# Tuning a nanobody against a peptidoglycan binding domain protein

The target is a peptidoglycan binding domain-containing protein from Sphingomonadales, and the sequence used here may be just one domain of it.

Target sequence: MGPGIATGFLQRSLNALNRNGRDFTEIAVDRQIGGKTLAALQTFLQRRRPDGETILLKAVEALQGARYIKLAEQRPANEAFLYGWLAHRIS

The site is mostly helical. Its nonpolar residues include P3, A6, L10, L38, L41, L45, L56, L57 and V60, alongside polar T7, Q42, Q46 and E53. Loops contribute M1, I33 and R49.

The binder is a nanobody, numbered sequentially along its chain rather than by an antibody scheme.

Starting design: QVQLQESGGGLVQAGGSLRLSCVASGRSVSDYNNVWFRQAPGKERKFVAAILIGLTFYAESVKGRFTISRDNAKNTVHLQMNSLKPEDTAVYYCHSQPYDYDNHYWGKGTQVTVSS

Here is the predicted structure of the unmutated complex.
């Protein structure tokens, strides 16, 4: 998985959990880690204590799981990877 | 109060490897988002690699060559840099953002110079 995909998941998760812009100004999903994404992350974690880190991590992992399901649907060779990832990652 | 100290920089030929360390004093590195930035002369600081909420992220230019890691027992964040290129030449800065405070912490930087 390319580094921009994981960054996009973080940005999408932050925006989705942002209570319609209540916690921070929504950020561009540009798949690059920069000052705006880091500031949004810090603001989110501060405003959503103590559970925010856990909830944000769960959101990012859900997007990753959805991506692996899509890849398995497209190519049977990816199905073994999906099973292994699910068995050890999502709690 | 948190202080960050980088080490492990130096001069290396292209294709070589270096391992940078950022030792934190005060609070545990596991309570922080940890980021490596770099700054070439006359350029702005640029993102290199991060551990954010326990997940690793990399700039496209370093993926597959650099690995960020954290050693909680030694309160240290590492950047393993392999297959170094002259364009990796920069001062590398360790940066920490606590989860529960507005504070940001920066190290003083360590020079990495990659000769062709």
């Amino acid at each position: 998985m390319g580094p921009g995909i994981a960054t996009g998941f973080l940005q999408r998760s932050l925006n989705a959990l942002n209570r319609n812009g209540r916690d921070f100004t929504e950020i561009a999903v540009d798949r690059q880690i920069g000052g705006k994404t880091l500031a949004a992350l810090q603001t989110f974690l501060q405003r959503r204590r103590p559970d925010g880190e856990t909830i944000l991590l769960k959101a990012v992992e859900a997007l990753q799981g959805a991506r692996y399901i899509k890849l398995a649907e497209q190519r049977p060779a990816n199905e073994a990877f999906l099973y292994g990832w699910l068995a050890h990652r999502i709690s | 109060q948190v202080q960050l100290q980088e080490s492990g920089g130096g001069l290396v030929q292209a294709g070589g490897s270096l391992r940078l360390s950022c030792v934190a004093s005060g609070r545990s590195v596991s309570d922080y988002n940890n980021v490596w930035f770099r700054q070439a002369p006359g350029k702005e600081r640029k993102f290199v690699a991060a551990i954010l909420i326990g997940l690793t992220f990399y700039a496209e230019s370093v993926k597959g060559r650099f690995t960020i890691s954290r050693d909680n027992a030694k309160n240290t964040v590492h950047l393993q840099m392999n297959s170094l290129k002259p364009e990796d030449t920069a001062v590398y800065y360790c940066h920490s953002q606590p989860y529960d405070y507005d504070n940001h912490y920066w190290g003083k930087g360590t020079q990495v110079t990659v000769s062709s």

Every structure and binding change below is a computational prediction, not an experimental observation. Each variant is built on and compared with the template, the best design so far, and all substitutions are in the binder.

## Y58->L and Q97->I

Problem: Binder Y58 in CDR2 grazes target P3, and Q97 in CDR3 rests against target Q42. Does Y58->L with Q97->I improve or worsen predicted binding?

Solution: Neither; it looks neutral, so the template stays. I97 reaches target L38 as well as Q42, but binder Y101 loses its backbone hydrogen bond to Q42. Gain and loss may cancel.

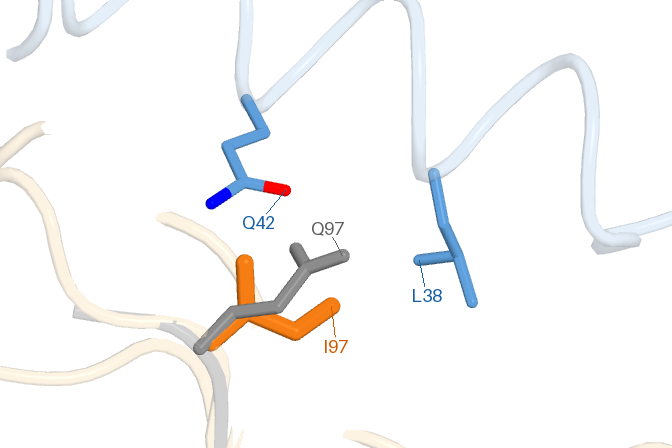
Q97->I beside target L38 and Q42, with the old side chain gray, the new one orange and target residues blue. Each close-up shows one of several predicted models, with close polar atoms joined by dashes; the text goes by what most predictions agree on, which may be fewer bonds.

## N33->S and N103->E

Problem: Binder N33 in CDR1 brushes target L41 and L45, while N103 in CDR3 brushes target Q42. What is the expected effect of N33->S with N103->E?

Solution: Binding is expected to diminish sharply, and the pair is dropped. No reliable pose emerges, so contacts cannot show which substitution is responsible.

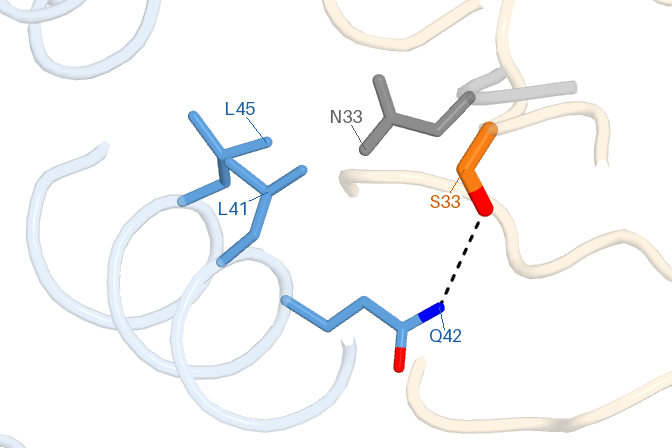
N33->S with target L41, Q42 and L45.

## Y101->T and H104->E

Problem: In CDR3, the backbone of Y101 hydrogen-bonds to target Q42, and H104 both bonds to and packs against it. Is Y101->T with H104->E predicted to strengthen or weaken binding?

Solution: It is predicted to weaken it, so the template stands. T101 makes backbone bonds to target Q42 and Q46, but E104 finds no lasting contact.

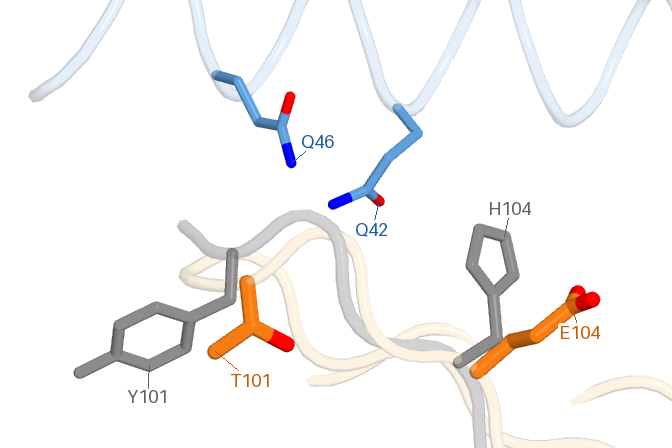
Y101->T and H104->E with target Q42 and Q46.

## Y101->T alone

Problem: Binder Y101 holds target Q42 through its backbone. Does Y101->T alone improve or worsen predicted binding?

Solution: Neither, and it is not adopted. The bond survives, as it needs no particular side chain. This points to H104->E as the likely liability in the previous pair.

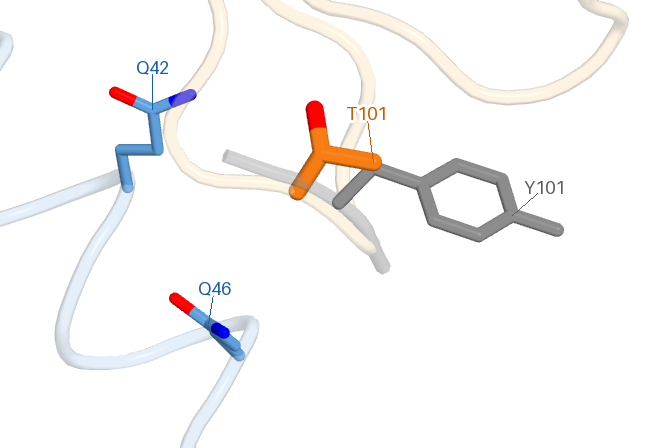
Y101->T with target Q42 and Q46.

## L52->I and F57->W

Problem: In CDR2, L52 lies against target L38 and L41, and F57 covers target A6, T7 and L10. What should we expect from L52->I with F57->W?

Solution: Binding is expected to diminish, and neither is kept. The variant cannot be placed with confidence. Both positions stay hydrophobic, so altered branching or a larger ring may spoil the fit.

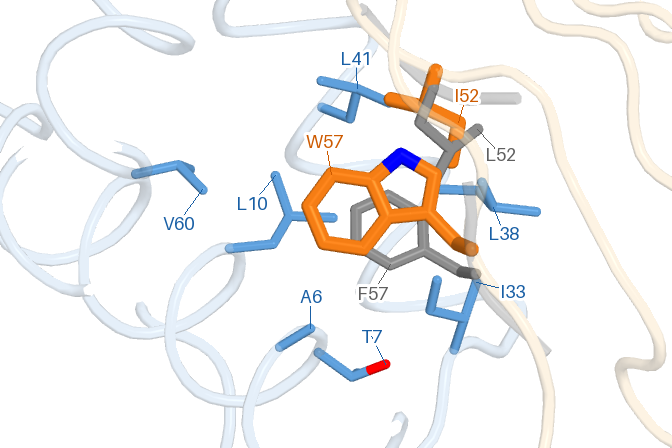
L52->I and F57->W with target A6, T7, L10, L38 and L41.

## Q97->L and Y99->K

Problem: Binder Q97 sits against target Q42. Y99, also in CDR3, contacts target L45 and E53 and hydrogen-bonds to the latter. Is Q97->L with Y99->K predicted to strengthen or weaken binding?

Solution: It is predicted to strengthen it, and this becomes the template. L97 touches target L38 and Q42, and K99 forms a salt bridge with target E53, though binder I53 loses target L45. Added nonpolar packing and charge pairing are both plausible contributors.

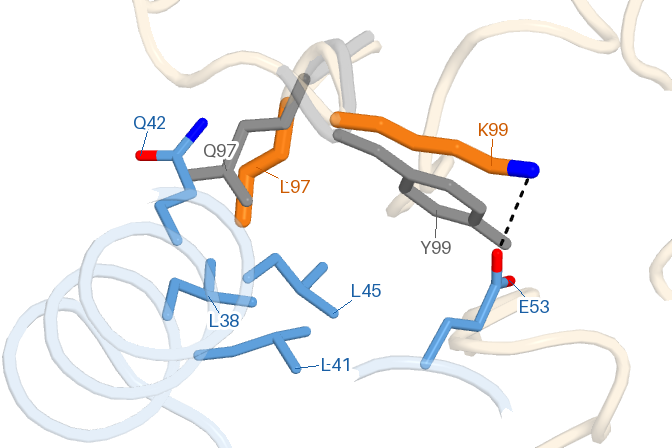
Q97->L and Y99->K with target L38, Q42, L45 and E53.

## I53->T and L97->D

Problem: Binder I53 in CDR2 nestles against target E53, L56 and L57, while L97 meets target L38 and Q42. Does I53->T with L97->D help or hurt predicted binding?

Solution: It hurts badly, leaving no dependable pose, and is discarded. Both substitutions put polar groups against target leucines, which probably costs hydrophobic packing.

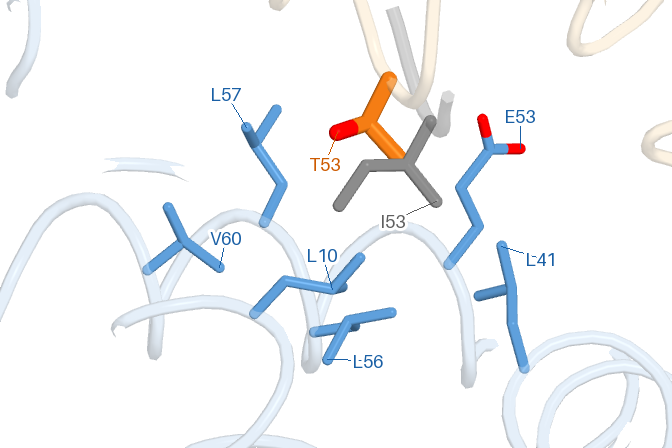
I53->T with target E53, L56 and L57.

## F57->I and L97->I

Problem: Binder F57 spans target A6, T7, L10 and I33, and L97 contacts target L38 and Q42. What is the expected effect of F57->I with L97->I?

Solution: Binding is expected to diminish, so the template stays. I97 keeps both partners and binder I53 regains target L45, but I57 only skims its patch. Losing the broad ring is the likelier cause, though it is not isolated.

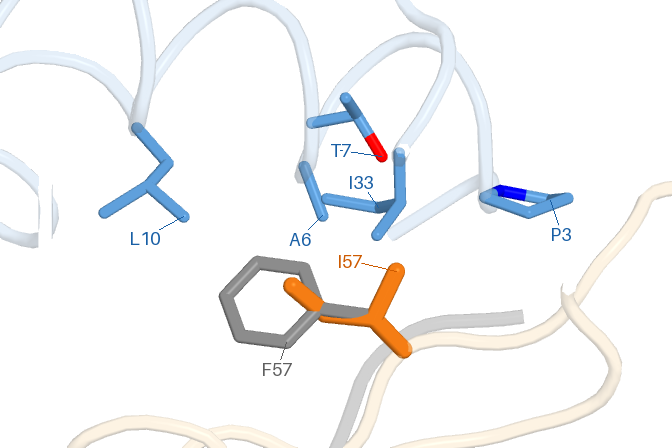
F57->I with target P3, A6, T7, L10 and I33.

## Y58->L

Problem: Binder Y58 only just reaches target P3. Is Y58->L predicted to strengthen or weaken binding?

Solution: Neither; predicted binding stays about the same, as does the template. L58 settles onto target P3 and binder Y101 onto target L45, while binder L97 loses target L38. Contacts seem to shift without net benefit.

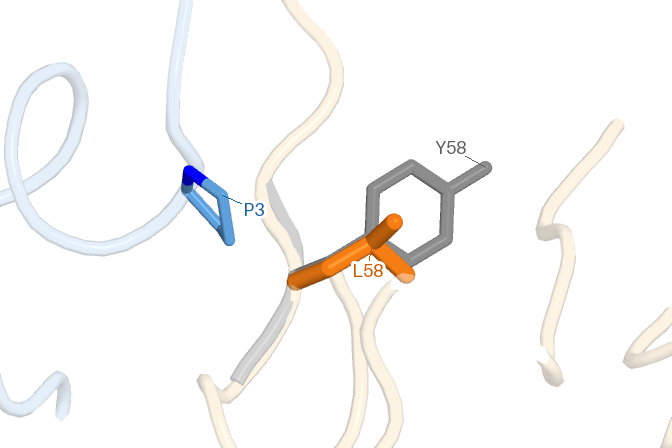
Y58->L with target P3.

## P98->A and H104->N

Problem: In CDR3, P98 grazes target Q42, while H104 presses against it and shares a hydrogen bond. Does P98->A with H104->N improve or worsen predicted binding?

Solution: It improves it, and both are carried forward. A98 gains a backbone hydrogen bond to target Q42, N104 keeps a bond to it, and binder I53 recovers target L45. Unlike proline, alanine has a backbone NH and more freedom, which may help, though the credit belongs to the pair.

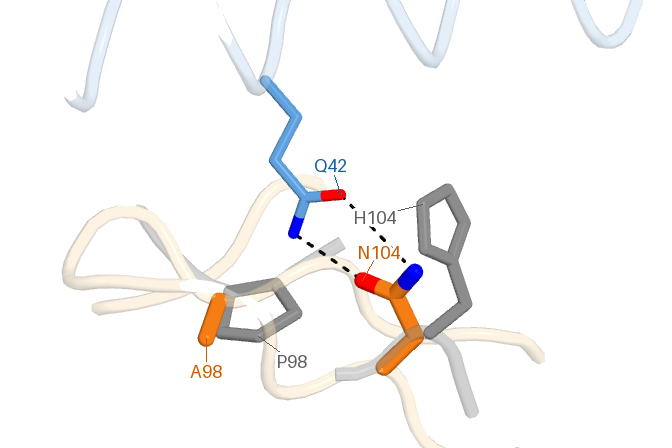
P98->A and H104->N with target Q42.

## Y101->T with A98 and N104 in place

Problem: Binder Y101 still bonds to target Q42 through its backbone. What should we expect from Y101->T on this template?

Solution: It is expected to enhance binding, and T101 joins the template. The backbone bond persists and binder D100 now leans on target R49, although N104 loses its bond to target Q42. This substitution was neutral earlier, so its value appears to depend on the surrounding loop.

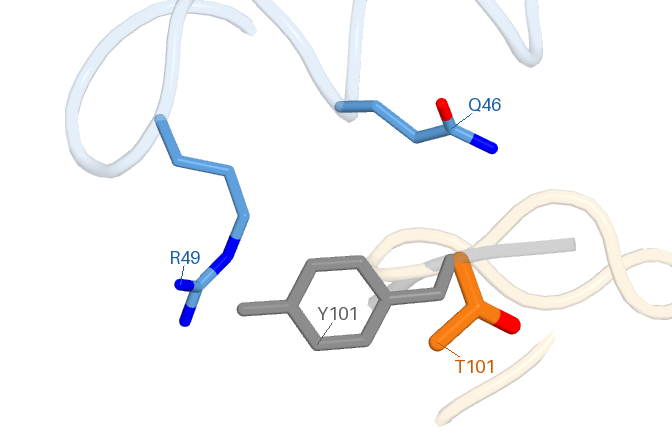
Y101->T with target Q46 and R49.

## I53->Y and D102->K

Problem: Binder I53 fits among target L45, E53, L56 and L57, and D102 in CDR3 brushes target Q42 and Q46. Is I53->Y with D102->K predicted to strengthen or weaken binding?

Solution: It is predicted to weaken it greatly and is set aside. No convincing pose appears. Tyrosine may be too bulky here, or the charge reversal may disturb CDR3.

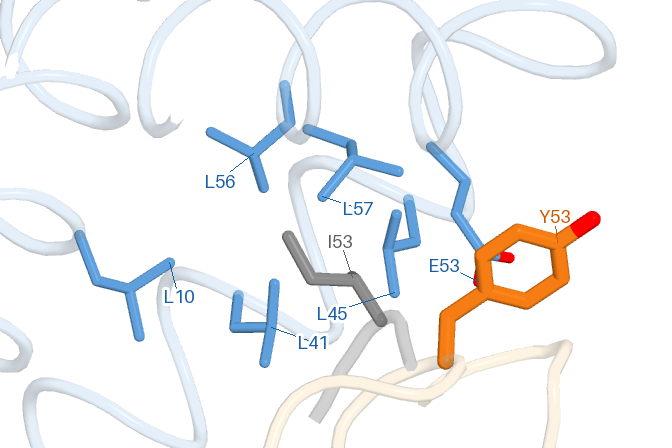
I53->Y, laid onto the earlier design's pose, with target L45, E53, L56 and L57.

## A59->F and L97->H

Problem: Binder A59 in CDR2 lightly touches target P3, and L97 lies on target L38 and Q42. Does A59->F with L97->H improve or worsen predicted binding?

Solution: It worsens it greatly, so the template stands. F59 grazes target Q32, H97 keeps both partners, and binder H97 and N104 each gain a hydrogen bond to target Q42. These contacts do not explain the drop.

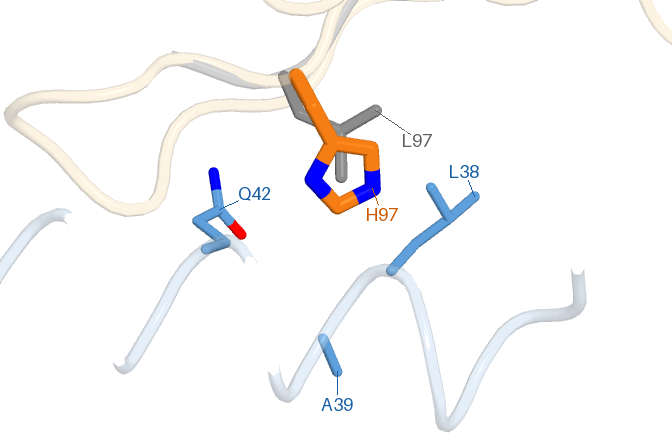
L97->H with target L38, A39 and Q42.

## D31->E

Problem: Binder D31 in CDR1 has no persistent contact with the target. What is the expected effect of D31->E?

Solution: It is expected to have essentially no effect and is not kept. E31 retains the charge and also stays clear of the target. Binder E60 loses target P3, apparently at little cost.

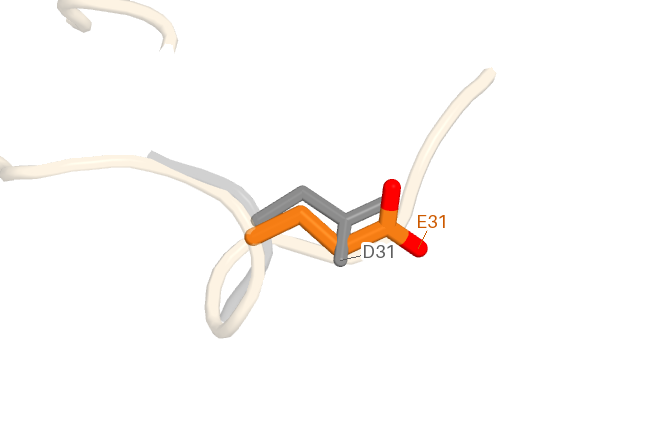
D31->E, with no target residue close enough to draw.

## N33->D and V35->A

Problem: In CDR1, N33 skims target L41 and L45, and V35 rests on target L38. Is N33->D with V35->A predicted to strengthen or weaken binding?

Solution: It is predicted to weaken it severely, with no trustworthy pose, and is dropped. Charge beside leucines and a smaller side chain against target L38 could each hurt. Both pairs that replace binder N33 fare badly, hinting that it matters despite its light contacts.

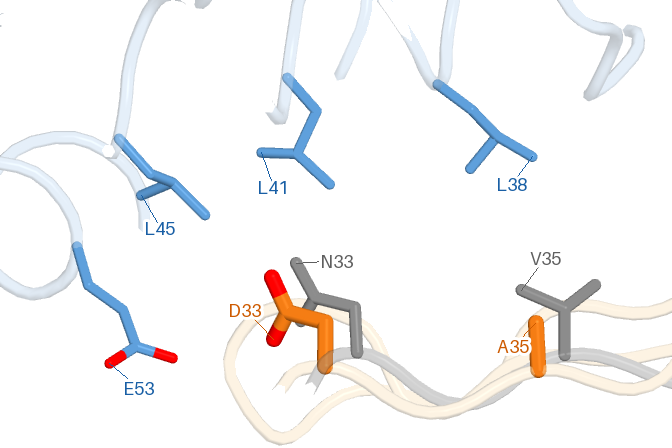
N33->D and V35->A with target L38, L41, L45 and E53.

## G54->T and T101->Y

Problem: Binder G54 in CDR2 just reaches target E53, and the T101 backbone bonds to target Q42. Does G54->T with T101->Y help or hurt predicted binding?

Solution: It hurts considerably, so the template stays. T54 grazes target L57, Y101 keeps the backbone bond, and N104 regains its bond to target Q42. Binder K99 stops packing against target E53, and E60 leaves target P3. Undoing Y101->T probably explains part of the loss, and replacing flexible glycine may add to it.

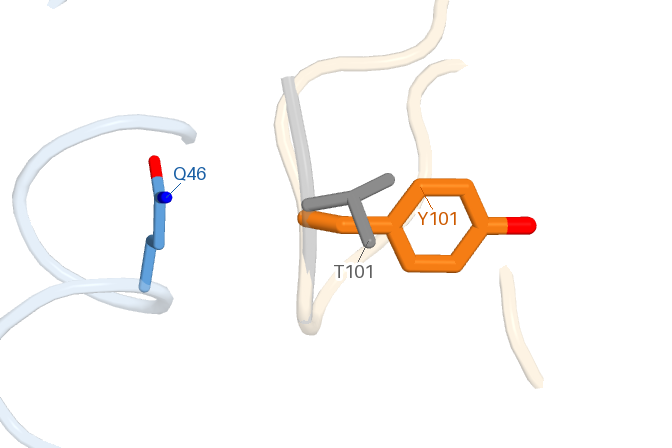
T101->Y with target Q46.

## K99->Y

Problem: Binder K99 lies along target L45 and E53, forming a salt bridge with the glutamate. What should we expect from K99->Y?

Solution: Binding is expected to diminish, so lysine stays. Y99 still touches and hydrogen-bonds to target E53, but the salt bridge and the L45 contact are gone. This single substitution suggests that a positive charge suits the spot better than a neutral hydroxyl.

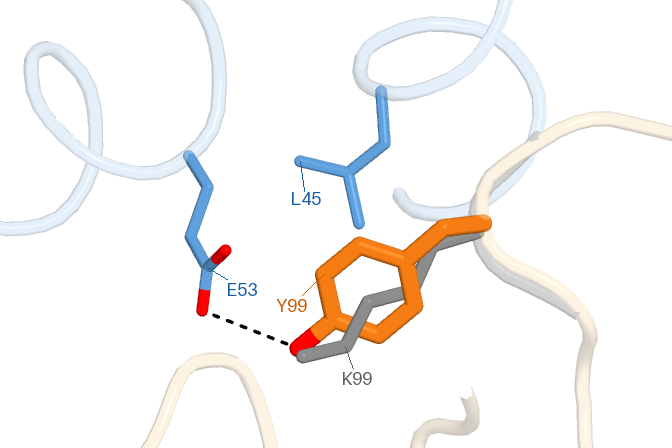
K99->Y with target L45 and E53.

## F57->G and K99->N

Problem: Binder F57 covers target A6, T7 and L10, while K99 touches target L45 and pairs with target E53. Is F57->G with K99->N predicted to strengthen or weaken binding?

Solution: It is predicted to weaken it drastically and is discarded. The pose is uncertain, but removing both the ring and the charge plausibly strips away two anchors.

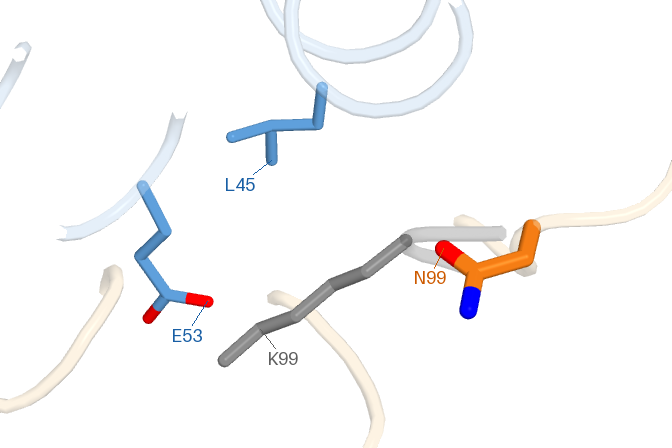
K99->N, laid onto the earlier design's pose, with target L45 and E53.

## Y58->Q and L97->M

Problem: Binder Y58 brushes target P3, and L97 contacts target L38 and Q42. Does Y58->Q with L97->M improve or worsen predicted binding?

Solution: Neither; it looks neutral, and the template stands. Q58 rests on target P3 and M97 keeps both partners. Binder N104 bonds to target Q42 again, while V35 loses target L38. Methionine seems a workable nonpolar stand-in for leucine.

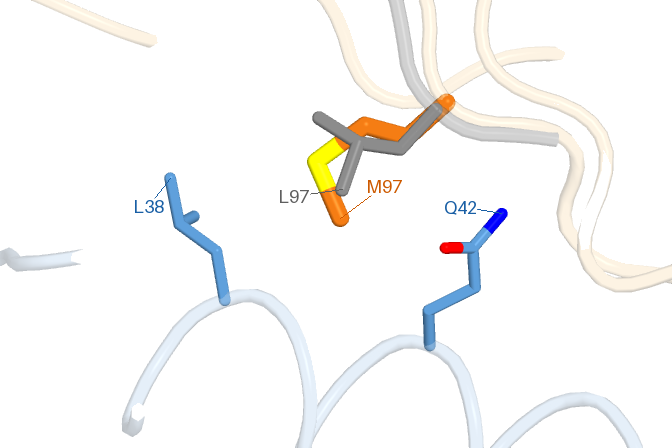
L97->M with target L38 and Q42.

## The final design and what the target wants

The best design carries Q97->L, P98->A, Y99->K, Y101->T and H104->N, all in CDR3. It is predicted to bind far better than the start, with moderate confidence in the modelled interface.

Final design: QVQLQESGGGLVQAGGSLRLSCVASGRSVSDYNNVWFRQAPGKERKFVAAILIGLTFYAESVKGRFTISRDNAKNTVHLQMNSLKPEDTAVYYCHSLAKDTDNNYWGKGTQVTVSS

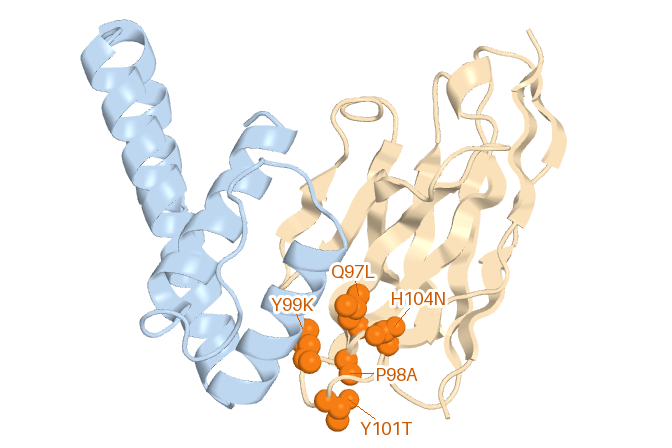
The final complex, with the target pale blue, the binder pale orange and side chains that differ from the start as orange spheres.

The predictions favor keeping the binder's hydrophobic core of contacts. V35, F37 and L52 meet target L38, and F47 meets target I33. Binder I53 and L55 cover the stretch from target L45 to V60, and binder F57 covers target A6, T7 and L10. Every variant that replaces binder V35, L52, I53 or F57 fares worse, though always alongside a second substitution.

In CDR3, the predictions favor lysine at 99 opposite target E53 and a nonpolar side chain such as leucine at 97 beside target L38. Target Q42 takes backbone hydrogen bonds from binder A98, T101 and N103, so loop shape probably matters. Threonine at 101 helps once the surrounding loop has changed, while binder positions 31 and 58 tolerate the substitutions tried.

The predictions argue against glutamate at binder position 104 and, more tentatively, against replacing binder N33 or G54, resizing the core side chains, or placing acidic groups against the target's leucines. An extra hydrogen bond alone is no guarantee of better predicted binding.